Target, the bacterial thiamine biosynthesis protein ThiS: MNPSSDRITLQVNGEPHTCPPQTRLPQLLERLGLNPRLVAVEYNGEILHRQFWTQTQIQPGDRLEIVTIVGGG

Starting design, a 79-residue minibinder: ERLKRMIYRDENGRAFVEIDGRPYEISMYFDGDNIIVEAEGLPPIRLSEEEFFELYREGRRMYYKRNGYPPKSDYSFQQ

This is the structural model for those sequences.
Amino acid sequence: MNPSSDRITLQVNGEPHTCPPQTRLPQLLERLGLNPRLVAVEYNGEILHRQFWTQTQIQPGDRLEIVTIVGGG
Amino acid sequence: ERLKRMIYRDENGRAFVEIDGRPYEISMYFDGDNIIVEAEGLPPIRLSEEEFFELYREGRRMYYKRNGYPPKSDYSFQQ
Repeated sequence: MNPSSDRITLQVNGEPHTCPPQTRLPQLLERLGLNPRLVAVEYNGEILHRQFWTQTQIQPGDRLEIVTIVGGG
Repeated sequence: ERLKRMIYRDENGRAFVEIDGRPYEISMYFDGDNIIVEAEGLPPIRLSEEEFFELYREGRRMYYKRNGYPPKSDYSFQQ
């Protein structure tokens, strides 16, 4: 069995992505190259406030919408 | 039906709020748990994350309807 066959498949901004099992949201954001201080996250249709991110483990079939909040100053 | 506010990005990644059919180029930033949306000619708009995503979802839907393709991915704002 190839180790990559254990990867979790999810949707991010409408596109398929994979990550290792037991990946939590902060780790996913890092793998995507995103600055967690500059993003808002909708998790499966509901806002996931950043205080809950470390407790959120990515599951197969999850749907994330991630929006970068770009400051003007 | 009355026009609604919506937030979207164009094909160049520039962000806009559209109010009553008029687009304003915006900047956005967090202030605590809220998102502040600013544009020349408008008072600042303070949104919860929930309110922001309602406007953003509507903006993506309308952009796709108008153009036949989705707006640029938000990853395009990564530098």

The site includes the target's hydrophobic Ala40, Ile47, Val67 and Ile69, with polar Glu42 and His49 alongside. Binder strands and a helix cover this surface, while the binder's C-terminal loop reaches toward the target's Val12 and Leu34. All structures and outcomes here are computed, and none is confirmed by experiment. Every edit is to the binder.

## Design 1

What follows from Phe52 to Met, Phe53 to Trp and Tyr75 to Ile? Predicted binding is far weaker. Originally, the helix phenylalanines cover the target around Val67, and loop residue Tyr75 meets target Val12 and Leu34. The variant cannot be placed reliably, and no single edit can be blamed.

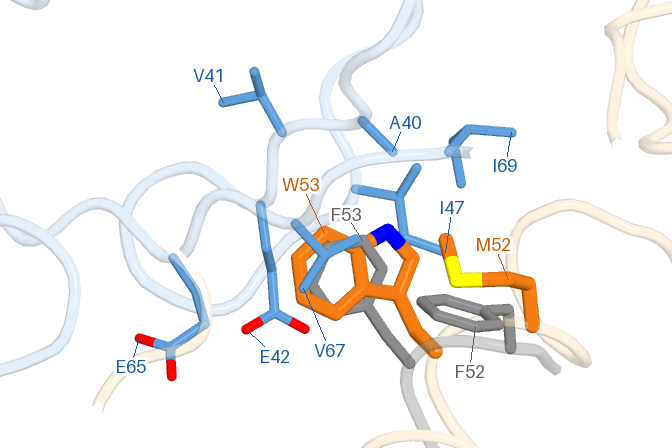
Phe53 to Trp and Phe52 to Met, with old side chains gray, new ones orange, and target residues, including Ile47 and Val67, blue. Each close-up shows one of several predicted models, with close polar atoms joined by dashes; only those that persist from model to model count as bonds in the text.

## Design 2

How do Tyr29 to Ile, Glu49 to Phe and Phe53 to Trp fare? The design ranks worse. Beforehand, strand residue Tyr29 grazes target Ile69, and both helix residues meet target Ile47. The new contacts are too uncertain to explain the result.

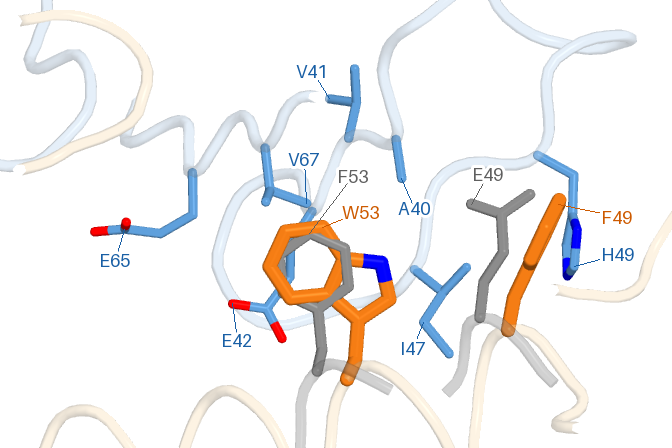
Phe53 to Trp and Glu49 to Phe, with target Glu42, Ile47 and His49.

## Design 3

What about Tyr29 to Pro, Ile35 to Trp and Ser73 to Asp? Predicted affinity falls sharply. The original strand residues lie by target Ile69, and loop residue Ser73 brushes target Asn13. No dependable arrangement emerges afterward. Proline may disrupt its strand, though its effect is not isolated.

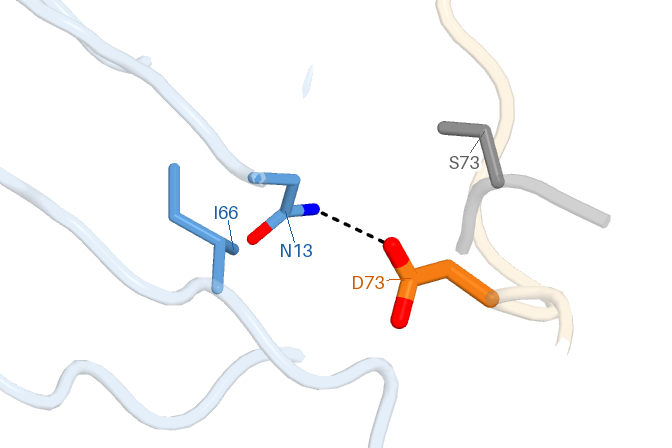
Ser73 to Asp, with target Asn13 and Ile66.

## Design 4

What do the strand edits Met28 to Phe and Phe30 to Ile do? Predicted binding is much weaker. Met28 originally makes backbone hydrogen bonds with target Val70 and Gly71, while Phe30 covers target Leu38, Val39, Ala40 and Ile69. The variant's placement is uncertain, perhaps because the reshaped strand fits poorly.

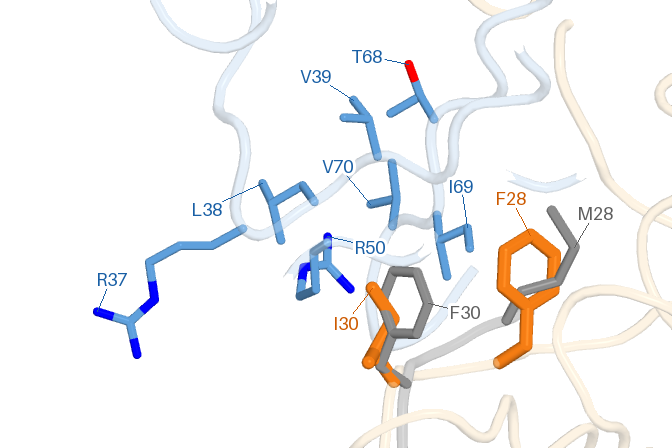
Phe30 to Ile and Met28 to Phe, with target Leu38, Ile69 and Val70.

## Design 5

What comes of Ser27 to Arg, Glu49 to Gln and Ser76 to Tyr? Predicted affinity rises over the start, and all three carry forward. Strand position 27 still meets target Gly71, and helix position 49 target Ile47. Loop position 76, previously without steady contact, grazes target Glu15, and binder Asp33 gains a hydrogen bond to target His49. A more positive charge may suit this acidic target, but credit cannot be divided.

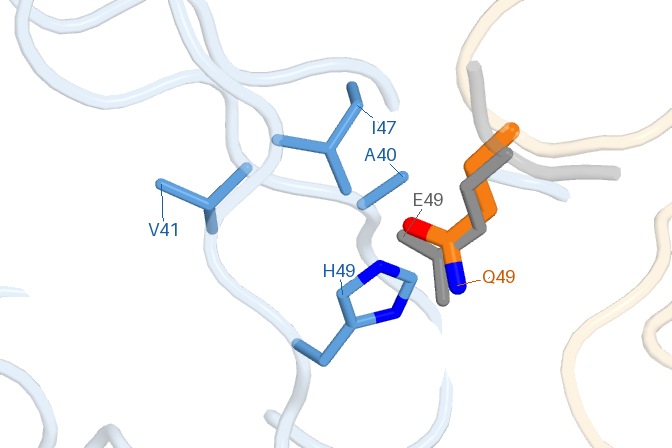
Glu49 to Gln, with target Ile47 and His49.

## Design 6

How does Tyr75 to Leu compare with the best design so far? Predicted binding is stronger, and the edit stays. This loop position trades target Leu32 for Asn13 while keeping Leu34, and binder Phe30 gains contact with target Arg50. Smaller but still hydrophobic, leucine may let the loop settle more easily.

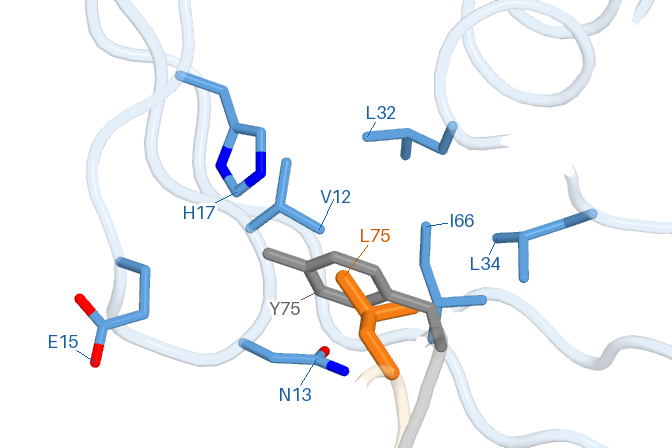
Tyr75 to Leu, with target Asn13, Leu32 and Leu34.

## Design 7

Does Glu25 to Arg matter? Predicted affinity is essentially unchanged, and the edit is dropped. Neither side chain at this strand position steadily contacts the target, which probably explains why reversing the charge does so little.

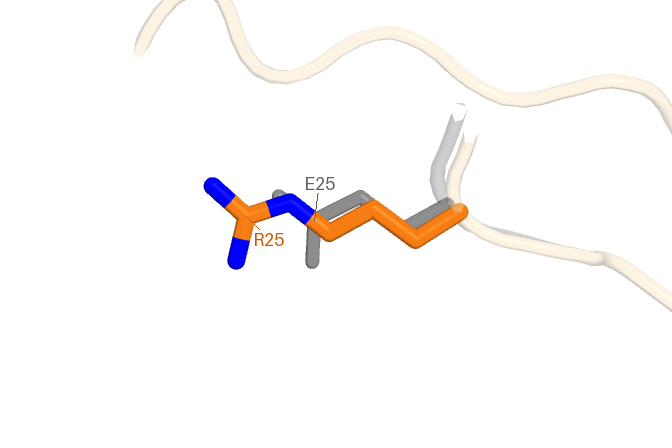
Glu25 to Arg, with no target residue close enough to draw.

## Design 8

What happens with Arg9 to Leu and Arg14 to Gly? The design ranks better, and both strand edits carry forward. Position 9 loses its hydrogen bond to the backbone of target Thr68, while position 14 has no steady contact either way.

The binder shifts: its Leu75 now meets target Val67 and pairs backbones with Thr68, and its Tyr76 reaches target Asn13, although the helix loses some contacts. Removing Arg9 may free Thr68 for the loop, but neither edit is tested alone.

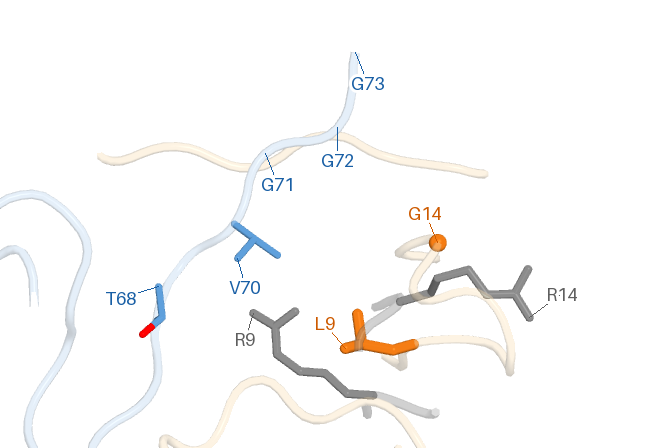
Arg9 to Leu and Arg14 to Gly, with target Thr68, Val70 and Gly71.

## Design 9

What does Phe77 to Ser do in the loop? Predicted affinity falls steeply. Phe77 nestles against target Val12, Leu32 and Leu34, and its backbone hydrogen-bonds to target Asn13 and Ile66. Small, polar serine keeps none of this, suggesting that the ring anchors the backbone.

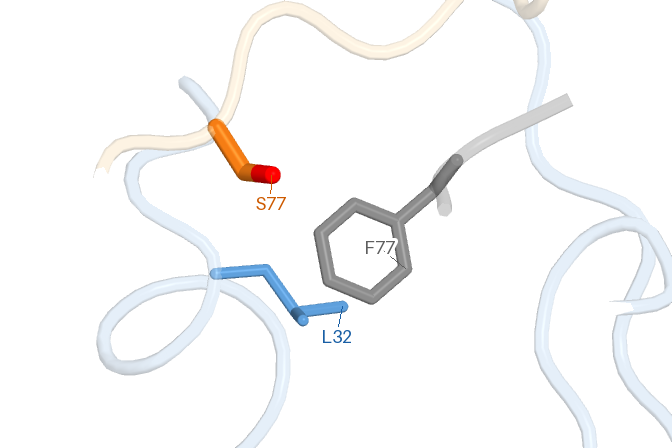
Phe77 to Ser, with target Leu32 and the old binder overlaid on the new pose.

## Design 10

Where do Arg27 to Asn, Leu75 to Arg and Tyr76 to Ile leave the design? It ranks far worse. As the binder shifts, position 27 leaves target Gly72 and only skims Val70 and Gly71. Position 75 loses target Val67 and Thr68, Ile76 merely brushes target Asn13 and Leu34, and binder Phe77 loses its hydrogen bonds. A dislodged loop is the likely cost.

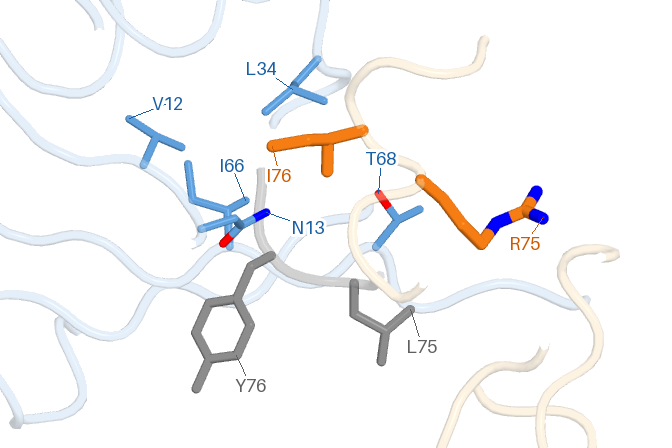
Tyr76 to Ile and Leu75 to Arg, with target Asn13, Leu34 and Thr68 and the old binder overlaid on the new pose.

## Design 11

And Glu50 to Tyr with Leu75 to Thr? Predicted binding is far weaker. Helix position 50 loses its hydrogen bond to target His49 and most contact with Ile47. In the shifted complex, Thr75 leaves target Val67 and Thr68, only grazing Asn13 and Leu34. Either loss could contribute.

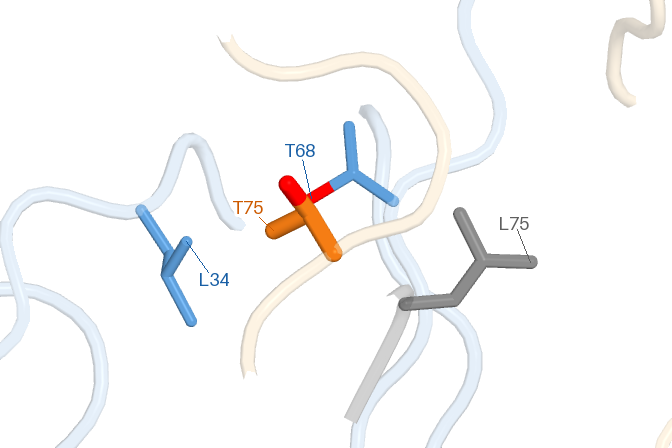
Leu75 to Thr, with target Leu34 and Thr68 and the old binder overlaid on the new pose.

## Design 12

How does Phe30 to Ile fare alone? Predicted affinity falls. Isoleucine keeps target Leu38, Val39 and Ile69 but misses Ala40, suggesting that this hydrophobic patch suits the ring's longer reach.

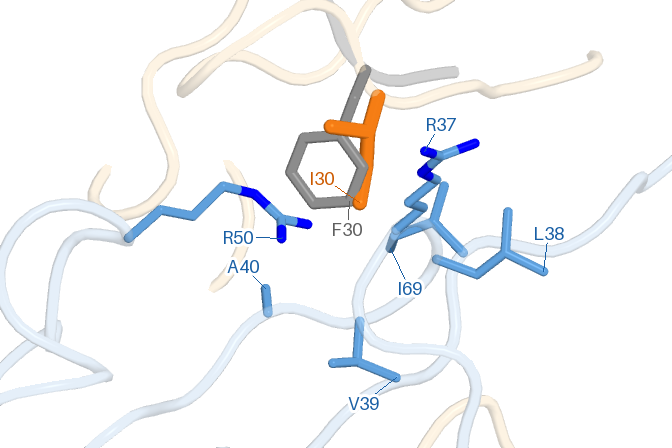
Phe30 to Ile, with target Leu38, Val39, Ala40 and Ile69.

## Design 13

What does Phe53 to Trp do by itself? The design ranks much worse. Tryptophan keeps target Ala40, Glu42, Ile47 and Val67 and adds Val41, Glu65 and Ile66. However, the binder moves, and its Leu75 loses target Val67 and Thr68. The larger ring seems to gain contacts at the loop's expense.

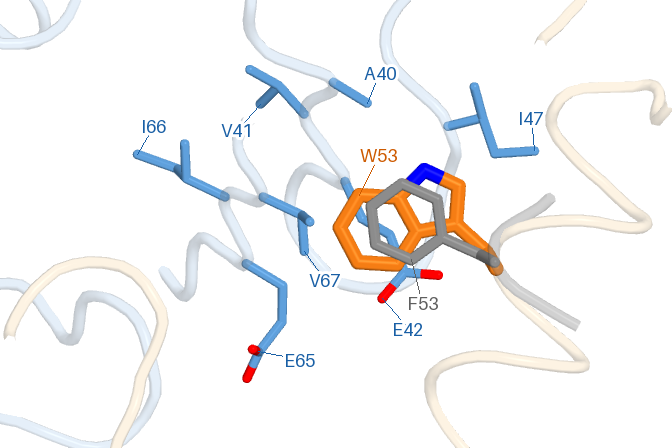
Phe53 to Trp, with target Ala40, Glu42, Ile47 and Val67.

## Design 14

What follows from Tyr76 to Ala? Predicted affinity falls sharply. Tyrosine spans target Asn13, Glu65 and Val67, whereas alanine only brushes Leu34. Binder Leu75 and Phe77 also lose hydrogen bonds, so the broad ring probably steadies its neighbors.

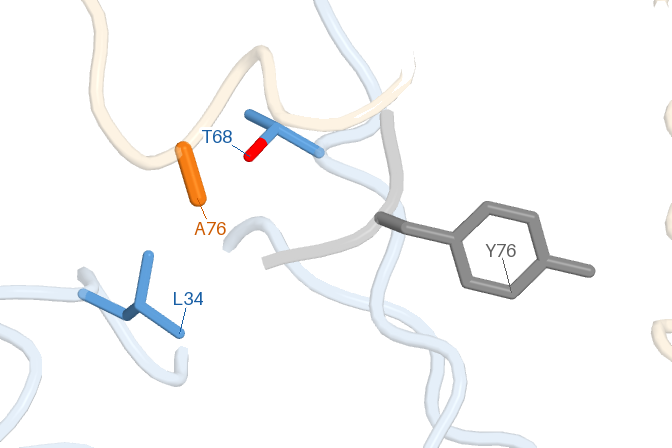
Tyr76 to Ala, with target Leu34 and Thr68 and the old binder overlaid on the new pose.

## Design 15

How about Phe30 to Leu with Gln79 to Phe? Predicted binding is much weaker. Leu30 misses target Ala40. Terminal position 79 goes from grazing target His17 to covering it along with Val12, Asn13, Leu32 and Leu34. Binder Phe77 loses target Val12, so the rings may compete for one patch, though the edits' effects are not separated.

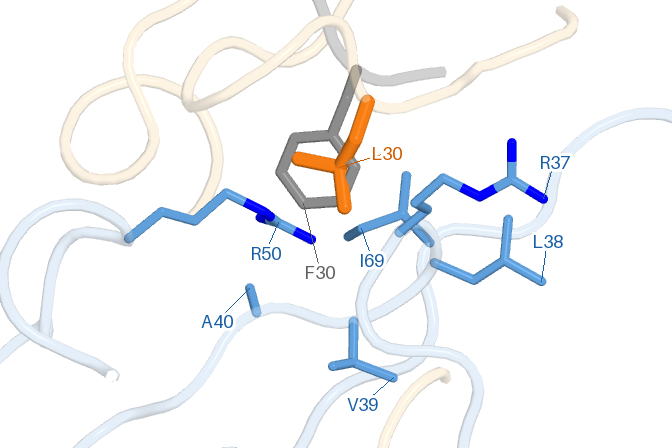
Phe30 to Leu, with target Leu38, Ala40 and Ile69.

## Design 16

What comes of Gln49 to Phe and Tyr76 to Leu? The design ranks far worse. Before, Gln49 rests on target Ile47, and Tyr76 on target Asn13, Glu65 and Val67. The variant has no trustworthy placement, so contacts cannot settle the cause.

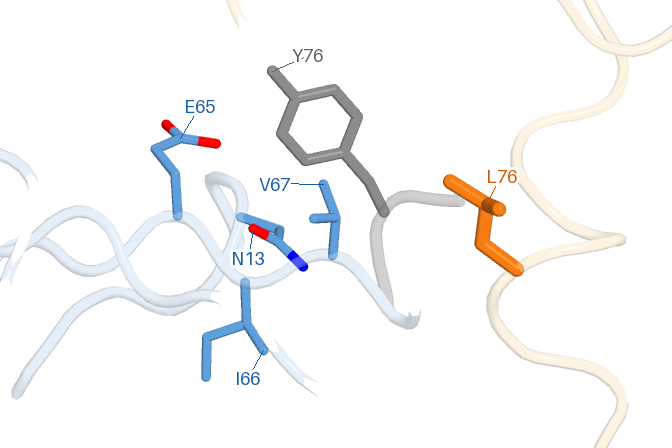
Tyr76 to Leu, with target Asn13, Glu65 and Val67 and the variant overlaid on the earlier pose.

## Design 17

What happens with Arg27 to Asn and Leu75 to Tyr? Predicted affinity falls steeply. Position 27 moves from target Gly72 to Gly71, position 75 loses target Val67 and Thr68, and binder Tyr76 loses its packing. Tyrosine may be too bulky at 75, consistent with design 6, though Asn27 could contribute.

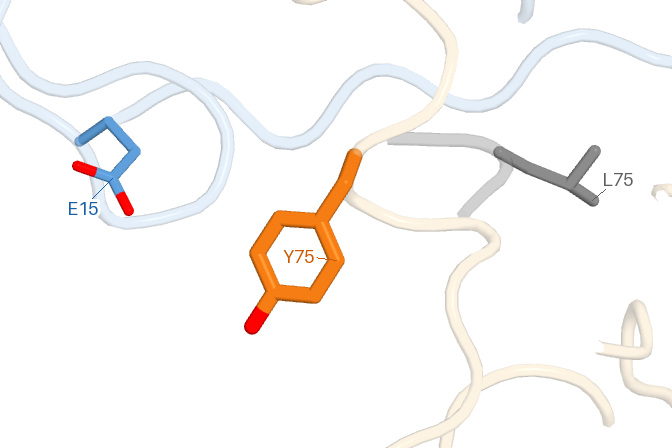
Leu75 to Tyr, with target Glu15 and the old binder overlaid on the new pose.

## Design 18

What does Phe77 to Tyr do? Predicted binding is far weaker. Tyrosine adds only a hydroxyl, yet the position loses all steady contact. The patch of target Val12, Leu32 and Leu34 probably disfavors a buried polar group, which also fits the serine result.

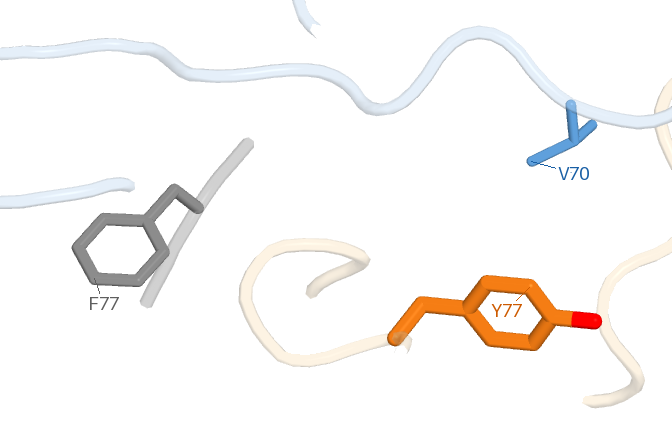
Phe77 to Tyr, with target Val70 and the old binder overlaid on the new pose.

## What the predictions favor

Design 8 is the overall best and ranks far better than the start. It carries Arg9 to Leu, Arg14 to Gly, Ser27 to Arg, Glu49 to Gln, Tyr75 to Leu and Ser76 to Tyr.

Its sequence: ERLKRMIYLDENGGAFVEIDGRPYEIRMYFDGDNIIVEAEGLPPIRLSQEEFFELYREGRRMYYKRNGYPPKSDLYFQQ

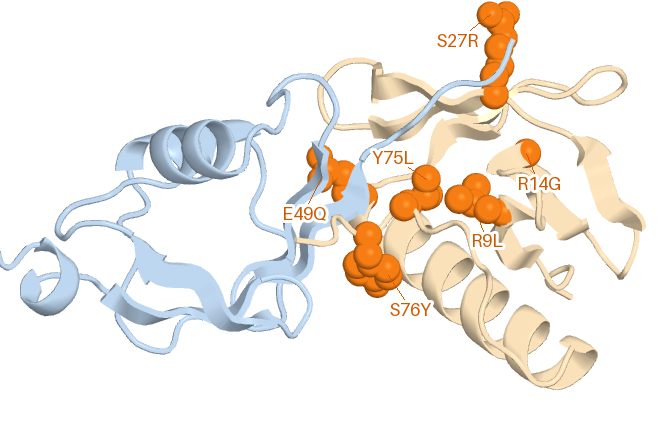
The final complex, with the target pale blue, the binder pale orange and side chains changed from the start as orange spheres.

The predictions favor a binder whose loop pairs backbones with the target's Ile66 and Thr68, held by leucine at 75, a broad tyrosine at 76 and a nonpolar phenylalanine at 77. They also favor phenylalanines at binder positions 30 and 53 over the hydrophobic surface around target Ala40. The best design has polar links from binder Asp33 and Glu50 to target His49, and a salt bridge from binder Arg57 to target Glu42, though none is tested alone.

They argue against smaller side chains at binder positions 30 and 76, tryptophan at 53, and polar replacements at 77 and probably 75. Above all, they disfavor extra contacts that come with unseating the loop.